The starting design is a 65-residue minibinder that lays its second strand alongside a strand of its target, an SCP domain-containing protein from Alphaproteobacteria.

Target sequence: MRAVSLLMVAALWGGLAQVGPVVAQGHDDNGNVAYVFDLINAEREDRGCDPLNFDPRLARAAQRHADAMARQNFFAHKGPDGTSAGQRAISSGYRWIMVAENIAAGHMRPDDVVEGWMNSPGHRANILSCTLTDTGIALSYQPDDRPLPGQRQAYRWYWVQVFARPAR

Starting binder: MKLLTITNYKKKKKGDVIVEFSSQVIFDEEDFDEEEIKKIIKDFIEFVDDDDDDEEFLKIEVSDE

The predicted pose of the binder on its target:
Amino acid sequence: MRAVSLLMVAALWGGLAQVGPVVAQGHDDNGNVAYVFDLINAEREDRGCDPLNFDPRLARAAQRHADAMARQNFFAHKGPDGTSAGQRAISSGYRWIMVAENIAAGHMRPDDVVEGWMNSPGHRANILSCTLTDTGIALSYQPDDRPLPGQRQAYRWYWVQVFARPAR
Amino acid sequence: MKLLTITNYKKKKKGDVIVEFSSQVIFDEEDFDEEEIKKIIKDFIEFVDDDDDDEEFLKIEVSDE
Repeated sequence: MRAVSLLMVAALWGGLAQVGPVVAQGHDDNGNVAYVFDLINAEREDRGCDPLNFDPRLARAAQRHADAMARQNFFAHKGPDGTSAGQRAISSGYRWIMVAENIAAGHMRPDDVVEGWMNSPGHRANILSCTLTDTGIALSYQPDDRPLPGQRQAYRWYWVQVFARPAR
Repeated sequence: MKLLTITNYKKKKKGDVIVEFSSQVIFDEEDFDEEEIKKIIKDFIEFVDDDDDDEEFLKIEVSDE
């Protein structure tokens, strides 16, 4: 009986009932999100655009979508609830006149993600748009991820970058 | 209000390693002048070279809000 009280204290430290051994996490993953943010703004500086401002609302929208792709095992801009990137930004409190989204999945280092986006016209256009002013970036890592339907390999890493120009 | 949505999708296979990329931009054409819209579309639609990928598509949609 007295050991139960000590276990309750340990359970508080252990996060209680313990989430499963591995769950997709949407937090800063040892600075990988910050590193991608810096790389993106370096590309914009080279283009002559102002740096993007990091926006917590866009970051929340990005994180929820990255987590959804990882946990619900899909890769698409449309969320499982039918929402677009623009609707997710609005749900996070961000009103926009233009919104854009870059997503990536698979085993890639952060600089490989940015390189892959920069070597793709649509993704590069979003990164280098001087019209877009704000961004949020998220990574969801699921080490026990399952392959998407019709694939042999699980992606495990899901990246989302949301860009926007605000409405007034 | 009419929203333009432009989506570019790319999946790359290199041996057993698969990576996927997709990009999207969404805007109301009424918030931008014609030259701005042309530039947004041109910059987004720029063709990829011939040695791209097993799967790629481009989609442009117009929707009423």

Binder Glu20, Ser22, Gln24 and Ile26 pair through their backbones with target Ala105, Ile103, Glu101 and Val99. Binder Val25, Phe27, Phe32 and Ile40 gather around target Met98, while Phe44 rests on the target helix bearing Gly122 and Ala125. All structures and binding outcomes here are computed, and none has been tested by experiment. Each step makes substitutions in the incumbent, the best binder so far.

The first step, Phe32→Gln with Phe44→Met, is expected to give a weaker binder. Gln32 only grazes target Met98 and gives up Ile97, while Met44 keeps target Gly122 but loses Ala125. Reduced nonpolar contact is a plausible cause, and the starting design remains the incumbent.

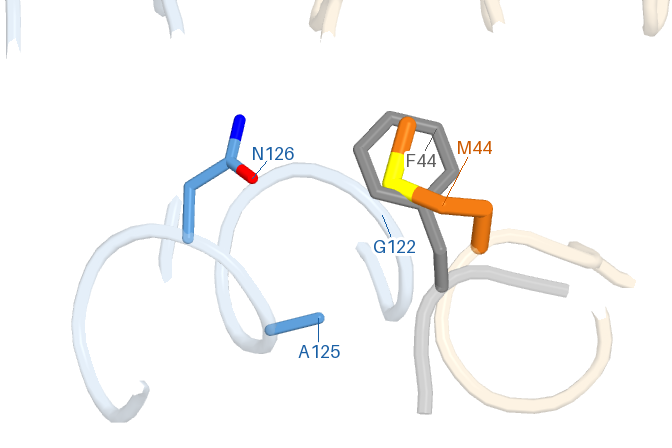
Phe44→Met beside target Gly122, Ala125 and Asn126, with the old side chain gray, the new one orange and target residues blue. Only one of the repeated predictions is pictured each time, with dashes for its possible hydrogen bonds; a bond that most other predictions lack is treated as absent in the text.

Asp16→Leu with Val25→Phe is predicted to be damaging. Position 16 only brushes the target either way. Phe25 adds target Leu132 to its contacts with Met98 and Ala100, but binder Ser23 loses its contact with target Gly122 and a hydrogen bond to His123. The larger ring may displace the strand.

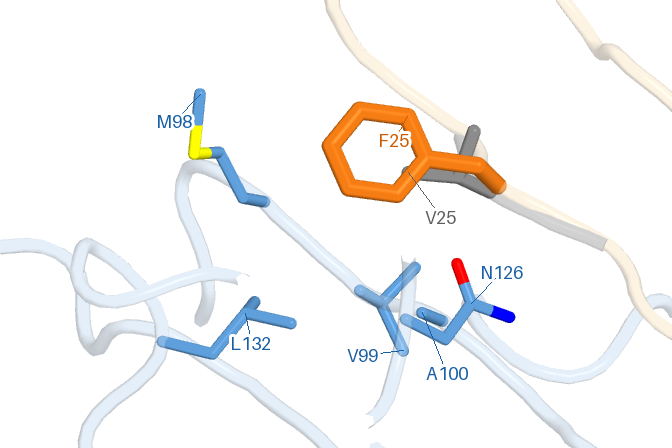
Val25→Phe among target Met98, Ala100 and Leu132.

Asn8→Gln with Phe21→Glu is predicted to be advantageous. Gln8, longer by one methylene, hydrogen-bonds to target Ser120 and the Gly122 backbone, which Asn8 merely skimmed. Glu21 gives up the ring's contacts with target Met108, Trp117 and His123, keeps Ala104 and Gly116, and hydrogen-bonds to His107. Well-placed polar bonds may outweigh the lost packing, and both substitutions enter the incumbent.

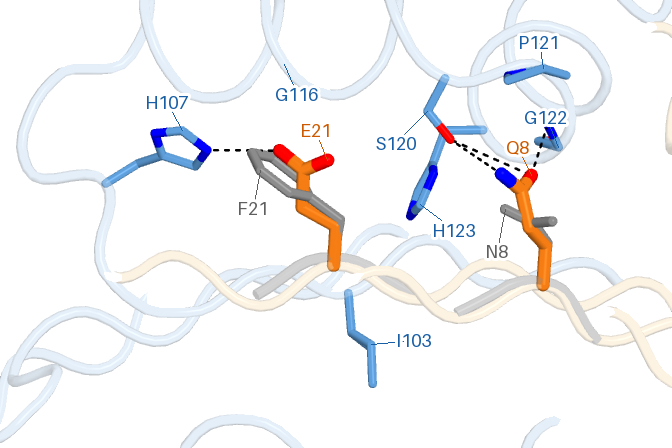
Phe21→Glu and Asn8→Gln near target His107, Gly116, Ser120 and Gly122.

Ser23→Tyr with Asp43→Val is expected to make a much weaker binder. Tyr23 still lies against target Gly122 and His123 but lacks serine's side-chain bond to the His123 backbone, and binder Gln8 loses its bond to target Gly122. Position 43 stays peripheral, so crowding at 23 is the likelier explanation.

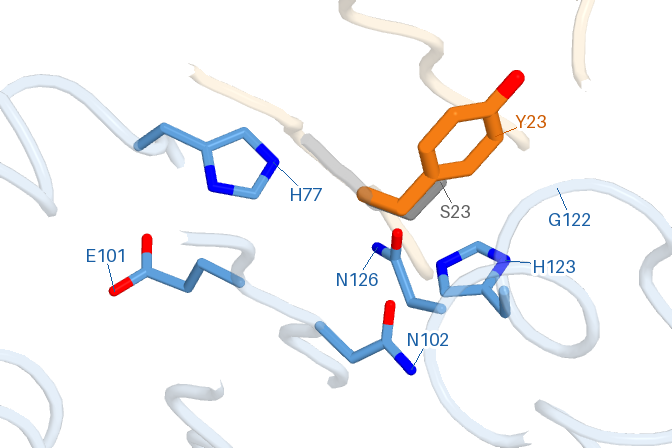
Ser23→Tyr near target His77, Gly122 and His123.

The combination of Lys10→Met, Val17→Lys, Val19→Ala and Ser23→Glu is predicted to be severely damaging. Positions 10 and 17 hardly reach the target, and Ala19 still touches target His107. Glu23 loses both hydrogen bonds to target His123, and neighboring Gln24 loses its backbone bond to target Asn126. This again suggests limited room at 23.

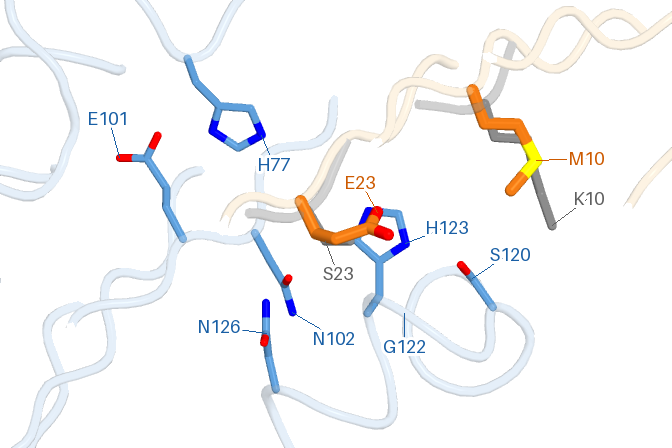
Ser23→Glu and Lys10→Met near target His77, Ser120, His123 and Asn126.

With Gln24→Tyr and Val25→Gly, a far weaker binder is expected, and the model cannot place it on the target with confidence. Gln24 had touched target His77 and paired with Glu101, while Val25 had covered Met98 and Ala100. Glycine removes that cover and favors strands poorly, although tyrosine may share the responsibility.

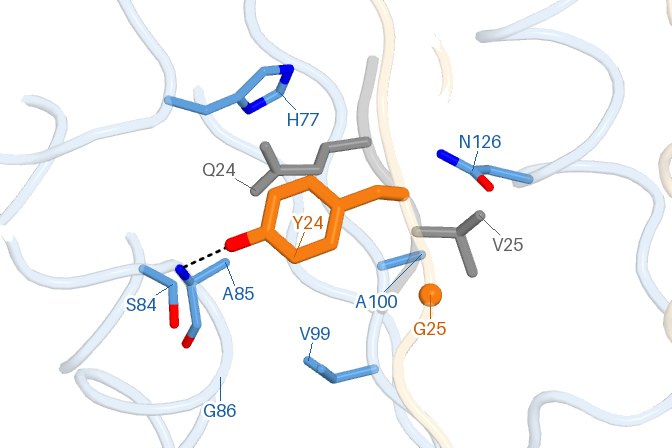
Gln24→Tyr and Val25→Gly with target His77, Val99, Ala100 and Asn126.

The pair Phe27→Met and Phe47→Tyr is predicted to be damaging. Met27 keeps the contact with target Met98, Tyr47 loses only a faint touch on target Pro121, and binder Asp28 even gains a backbone bond to target Ile97. These contacts do not explain the decline.

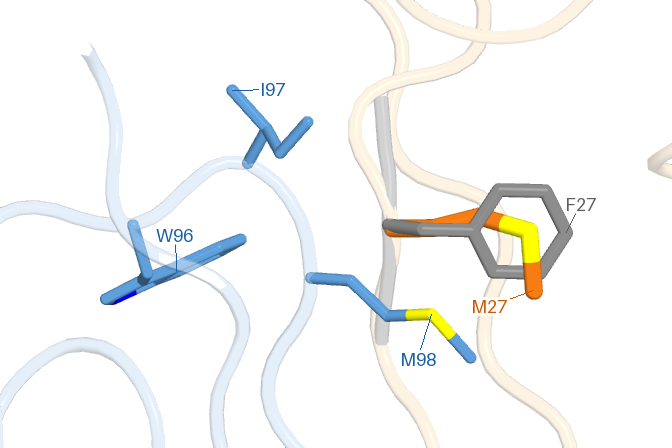
Phe27→Met beside target Trp96, Ile97 and Met98.

Together, Ile18→Val, Asp28→Lys, Asp31→Glu and Asp54→Ser are expected to produce a stronger binder. Val18 settles against target Tyr155, which Ile18 only grazed in the incumbent. Lys28, whose long side chain offers nonpolar surface, lies against target Trp96 and Ile97 and pairs with the Ile97 backbone. Glu31 keeps its contact with target Ile97, and Ser54 stays clear. Firmer contact at both ends of the strand may account for the gain, and all four are carried forward.

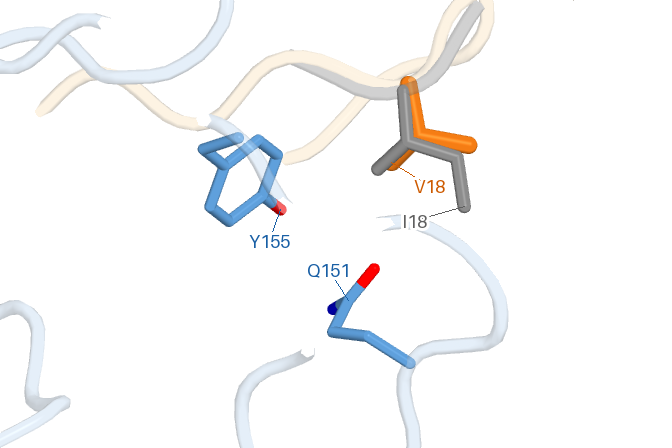
Ile18→Val near target Gln151 and Tyr155.

Phe27→Val with Phe44→His is predicted to be advantageous. Val27 largely withdraws from target Met98. His44 shifts from target Gly122 to Ala125 and hydrogen-bonds to Asn126, which neither phenylalanine nor methionine can do with a comparable polar group. That bond may offset the losses, which include binder Ser23's side-chain bond to target His123. Both substitutions join the incumbent.

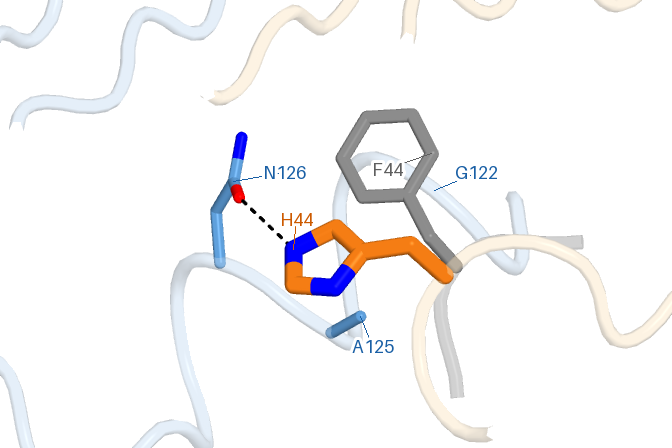
Phe44→His beside target Gly122, Ala125 and Asn126.

Gln24→Asn with Asp43→Glu is expected to yield a weaker binder. Asn24 retains the contact with target His77 and the backbone bonds to Glu101 and Asn126, while Glu43 remains at the fringe. Even conservative substitutions can carry a cost, here with no evident cause in the contacts.

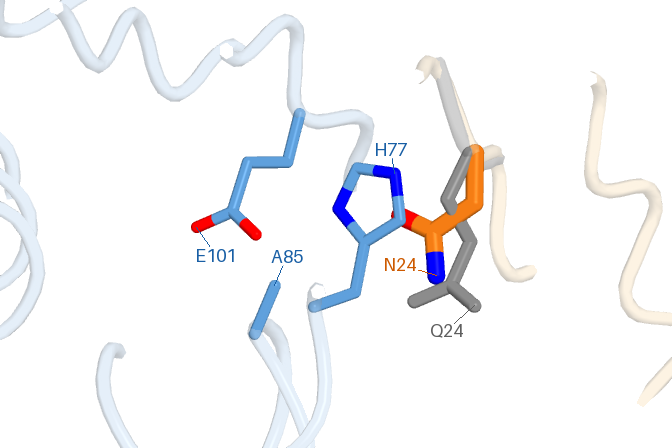
Gln24→Asn near target His77, Ala85 and Glu101.

Asp33→Thr with Val48→Gln is predicted to be tolerated, with essentially no change. Loop position 33 makes no lasting contact with the target, and Gln48 leans on target Pro121 as valine did. The incumbent stays.

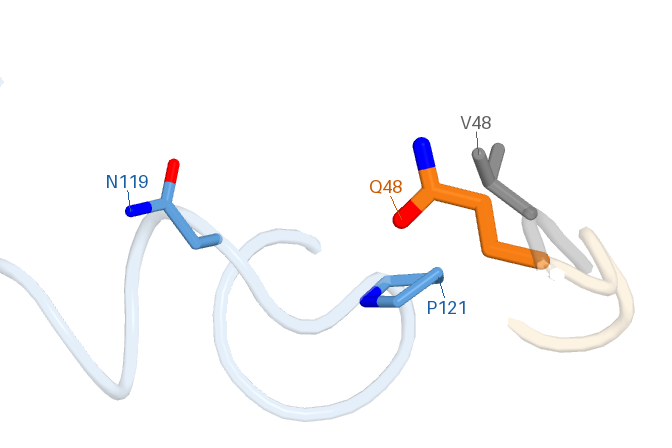
Val48→Gln beside target Asn119 and Pro121.

A much weaker binder is expected from Gln24→Lys, Glu31→Arg, Phe32→Tyr and Phe47→Tyr. All four keep their partners: target His77, Glu101 and Asn126 at 24, Ile97 at 31, Ile97 and Met98 at 32, and faintly Pro121 at 47. The added positive charge and hydroxyl groups might be unwelcome, but the contacts leave the drop unexplained.

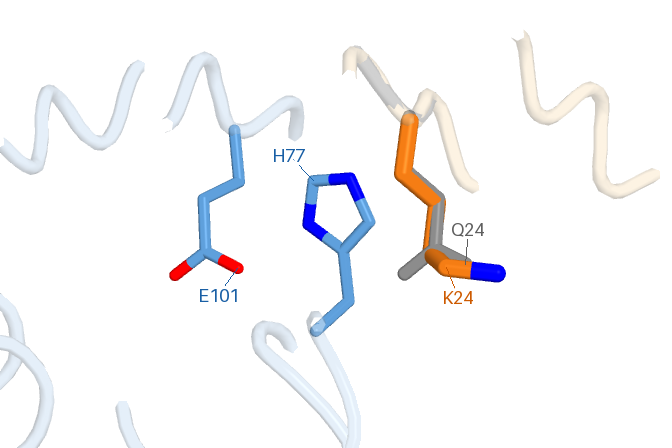
Gln24→Lys between target His77 and Glu101.

The set Glu21→Asp, Ser22→Ala, Val25→Thr and Glu31→Tyr is predicted to be strongly damaging. The shorter Asp21 loses the bond to target His107 and touches His123 instead, and Ala22 has no hydroxyl to bond to target His77. Thr25 gains a bond to target Asn126 but leaves Met98, while Tyr31 stays on target Ile97. Any of these losses could contribute.

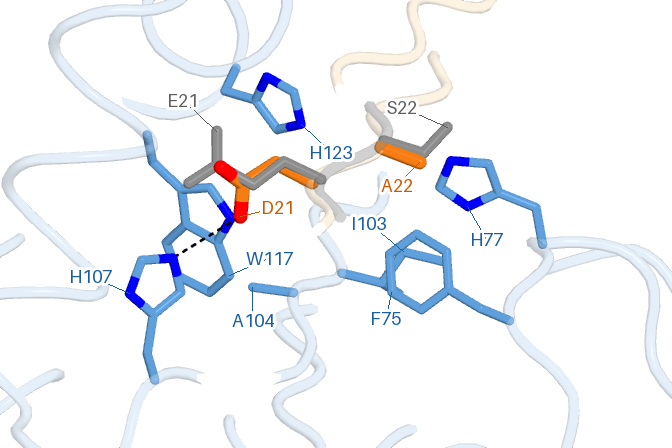
Ser22→Ala and Glu21→Asp with target Phe75, His77, His107 and His123.

Lys11→Val, Ser22→His, Phe32→Arg and Glu46→Ile are expected to make a far weaker binder. His22 keeps the strand pairing but loses the side-chain bond to target His77, and binder Tyr9 comes off target Phe75. Arg32 leaves target Ile97 and brings its charge close to target Arg165, where repulsion is likely. Positions 11 and 46 have little contact to lose.

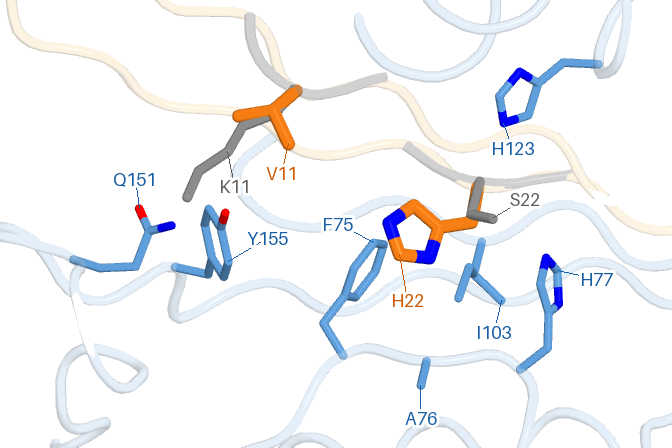
Ser22→His and Lys11→Val with target Phe75, His77, Gln151 and Tyr155.

Ser22→Trp with Val48→Leu is predicted to be severely damaging. Trp22 also forfeits the bond to target His77, and binder Tyr9 again leaves target Phe75. Leu48 still touches target Pro121, as the tolerated glutamine did, so suspicion falls on 22. Alanine, histidine and tryptophan differ widely in size, yet all lose the same bond.

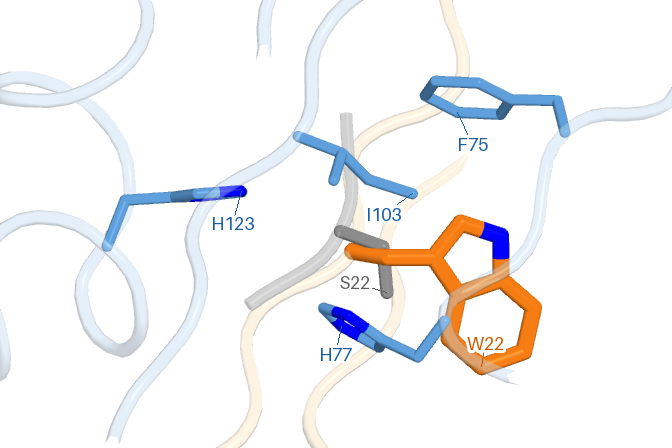
Ser22→Trp among target Phe75, His77, Ile103 and His123.

Val48→Gln with Glu55→Lys is predicted to be tolerated, leaving binding about level and the incumbent in place. Gln48 again rests on target Pro121, and the charge reversal at 55 lies away from the interface. A new backbone bond from binder Asp16 to target Gln153 brings no apparent benefit.

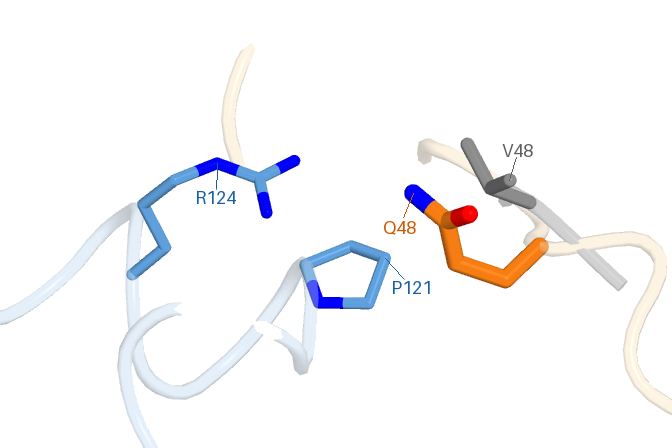
Val48→Gln near target Pro121 and Arg124.

With Val19→Tyr, Ser23→Lys, Glu31→Val and Asp43→Ile, the design is expected to be a much weaker binder. Tyr19 and Lys23 keep their contacts and Ile43 stays marginal, but Val31 leaves target Ile97. Binder Phe32 also loses target Ile97 and Met98, and Gln24 loses its bond to target Asn126. Both a loosened loop and crowding at 23 are plausible causes.

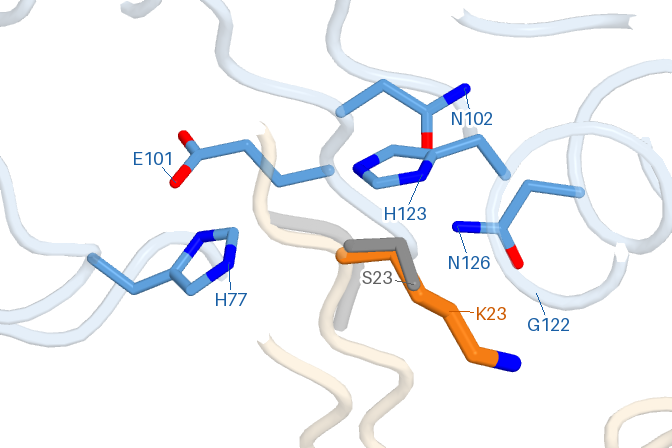
Ser23→Lys near target His77, Gly122, His123 and Asn126.

The best design overall carries Asn8→Gln, Ile18→Val, Phe21→Glu, Phe27→Val, Asp28→Lys, Asp31→Glu, Phe44→His and Asp54→Ser. It is expected to be a far stronger binder than the starting design, and its interface is modelled with confidence.

Final binder: MKLLTITQYKKKKKGDVVVEESSQVIVKEEEFDEEEIKKIIKDHIEFVDDDDDSEEFLKIEVSDE

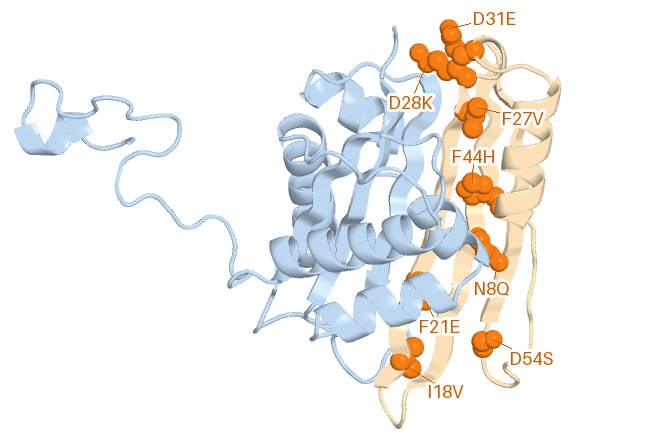
The whole final complex, with the target pale blue, the binder pale orange and side chains that differ from the start as orange spheres.

For this target, the predictions favor a binder strand spanning positions 20 to 28 and paired with the target backbone from Ala105 to Ile97. Its center appears to need serine at 22 to bond to target His77, a small residue at 23 against target Gly122 and His123, glutamine at 24, and compact, nonpolar valine at 25 over target Met98 and Ala100. Binder Ile26, Lys28, Phe32 and Ile40 supply packing on the patch formed by target Trp96, Ile97 and Met98.

Around this core, the favored designs use polar side chains long enough to reach a partner: binder Gln8 to target Gly122, Glu21 to target His107, and His44 to target Asn126. Each arrived with other substitutions, so its individual worth is inferred. Binder positions 33, 48 and 55 appear permissive. The predictions argue against losing the serine hydroxyl at 22, adding bulk at 23, replacing Gln24 or Val25, and putting polar or positive groups in place of Phe32.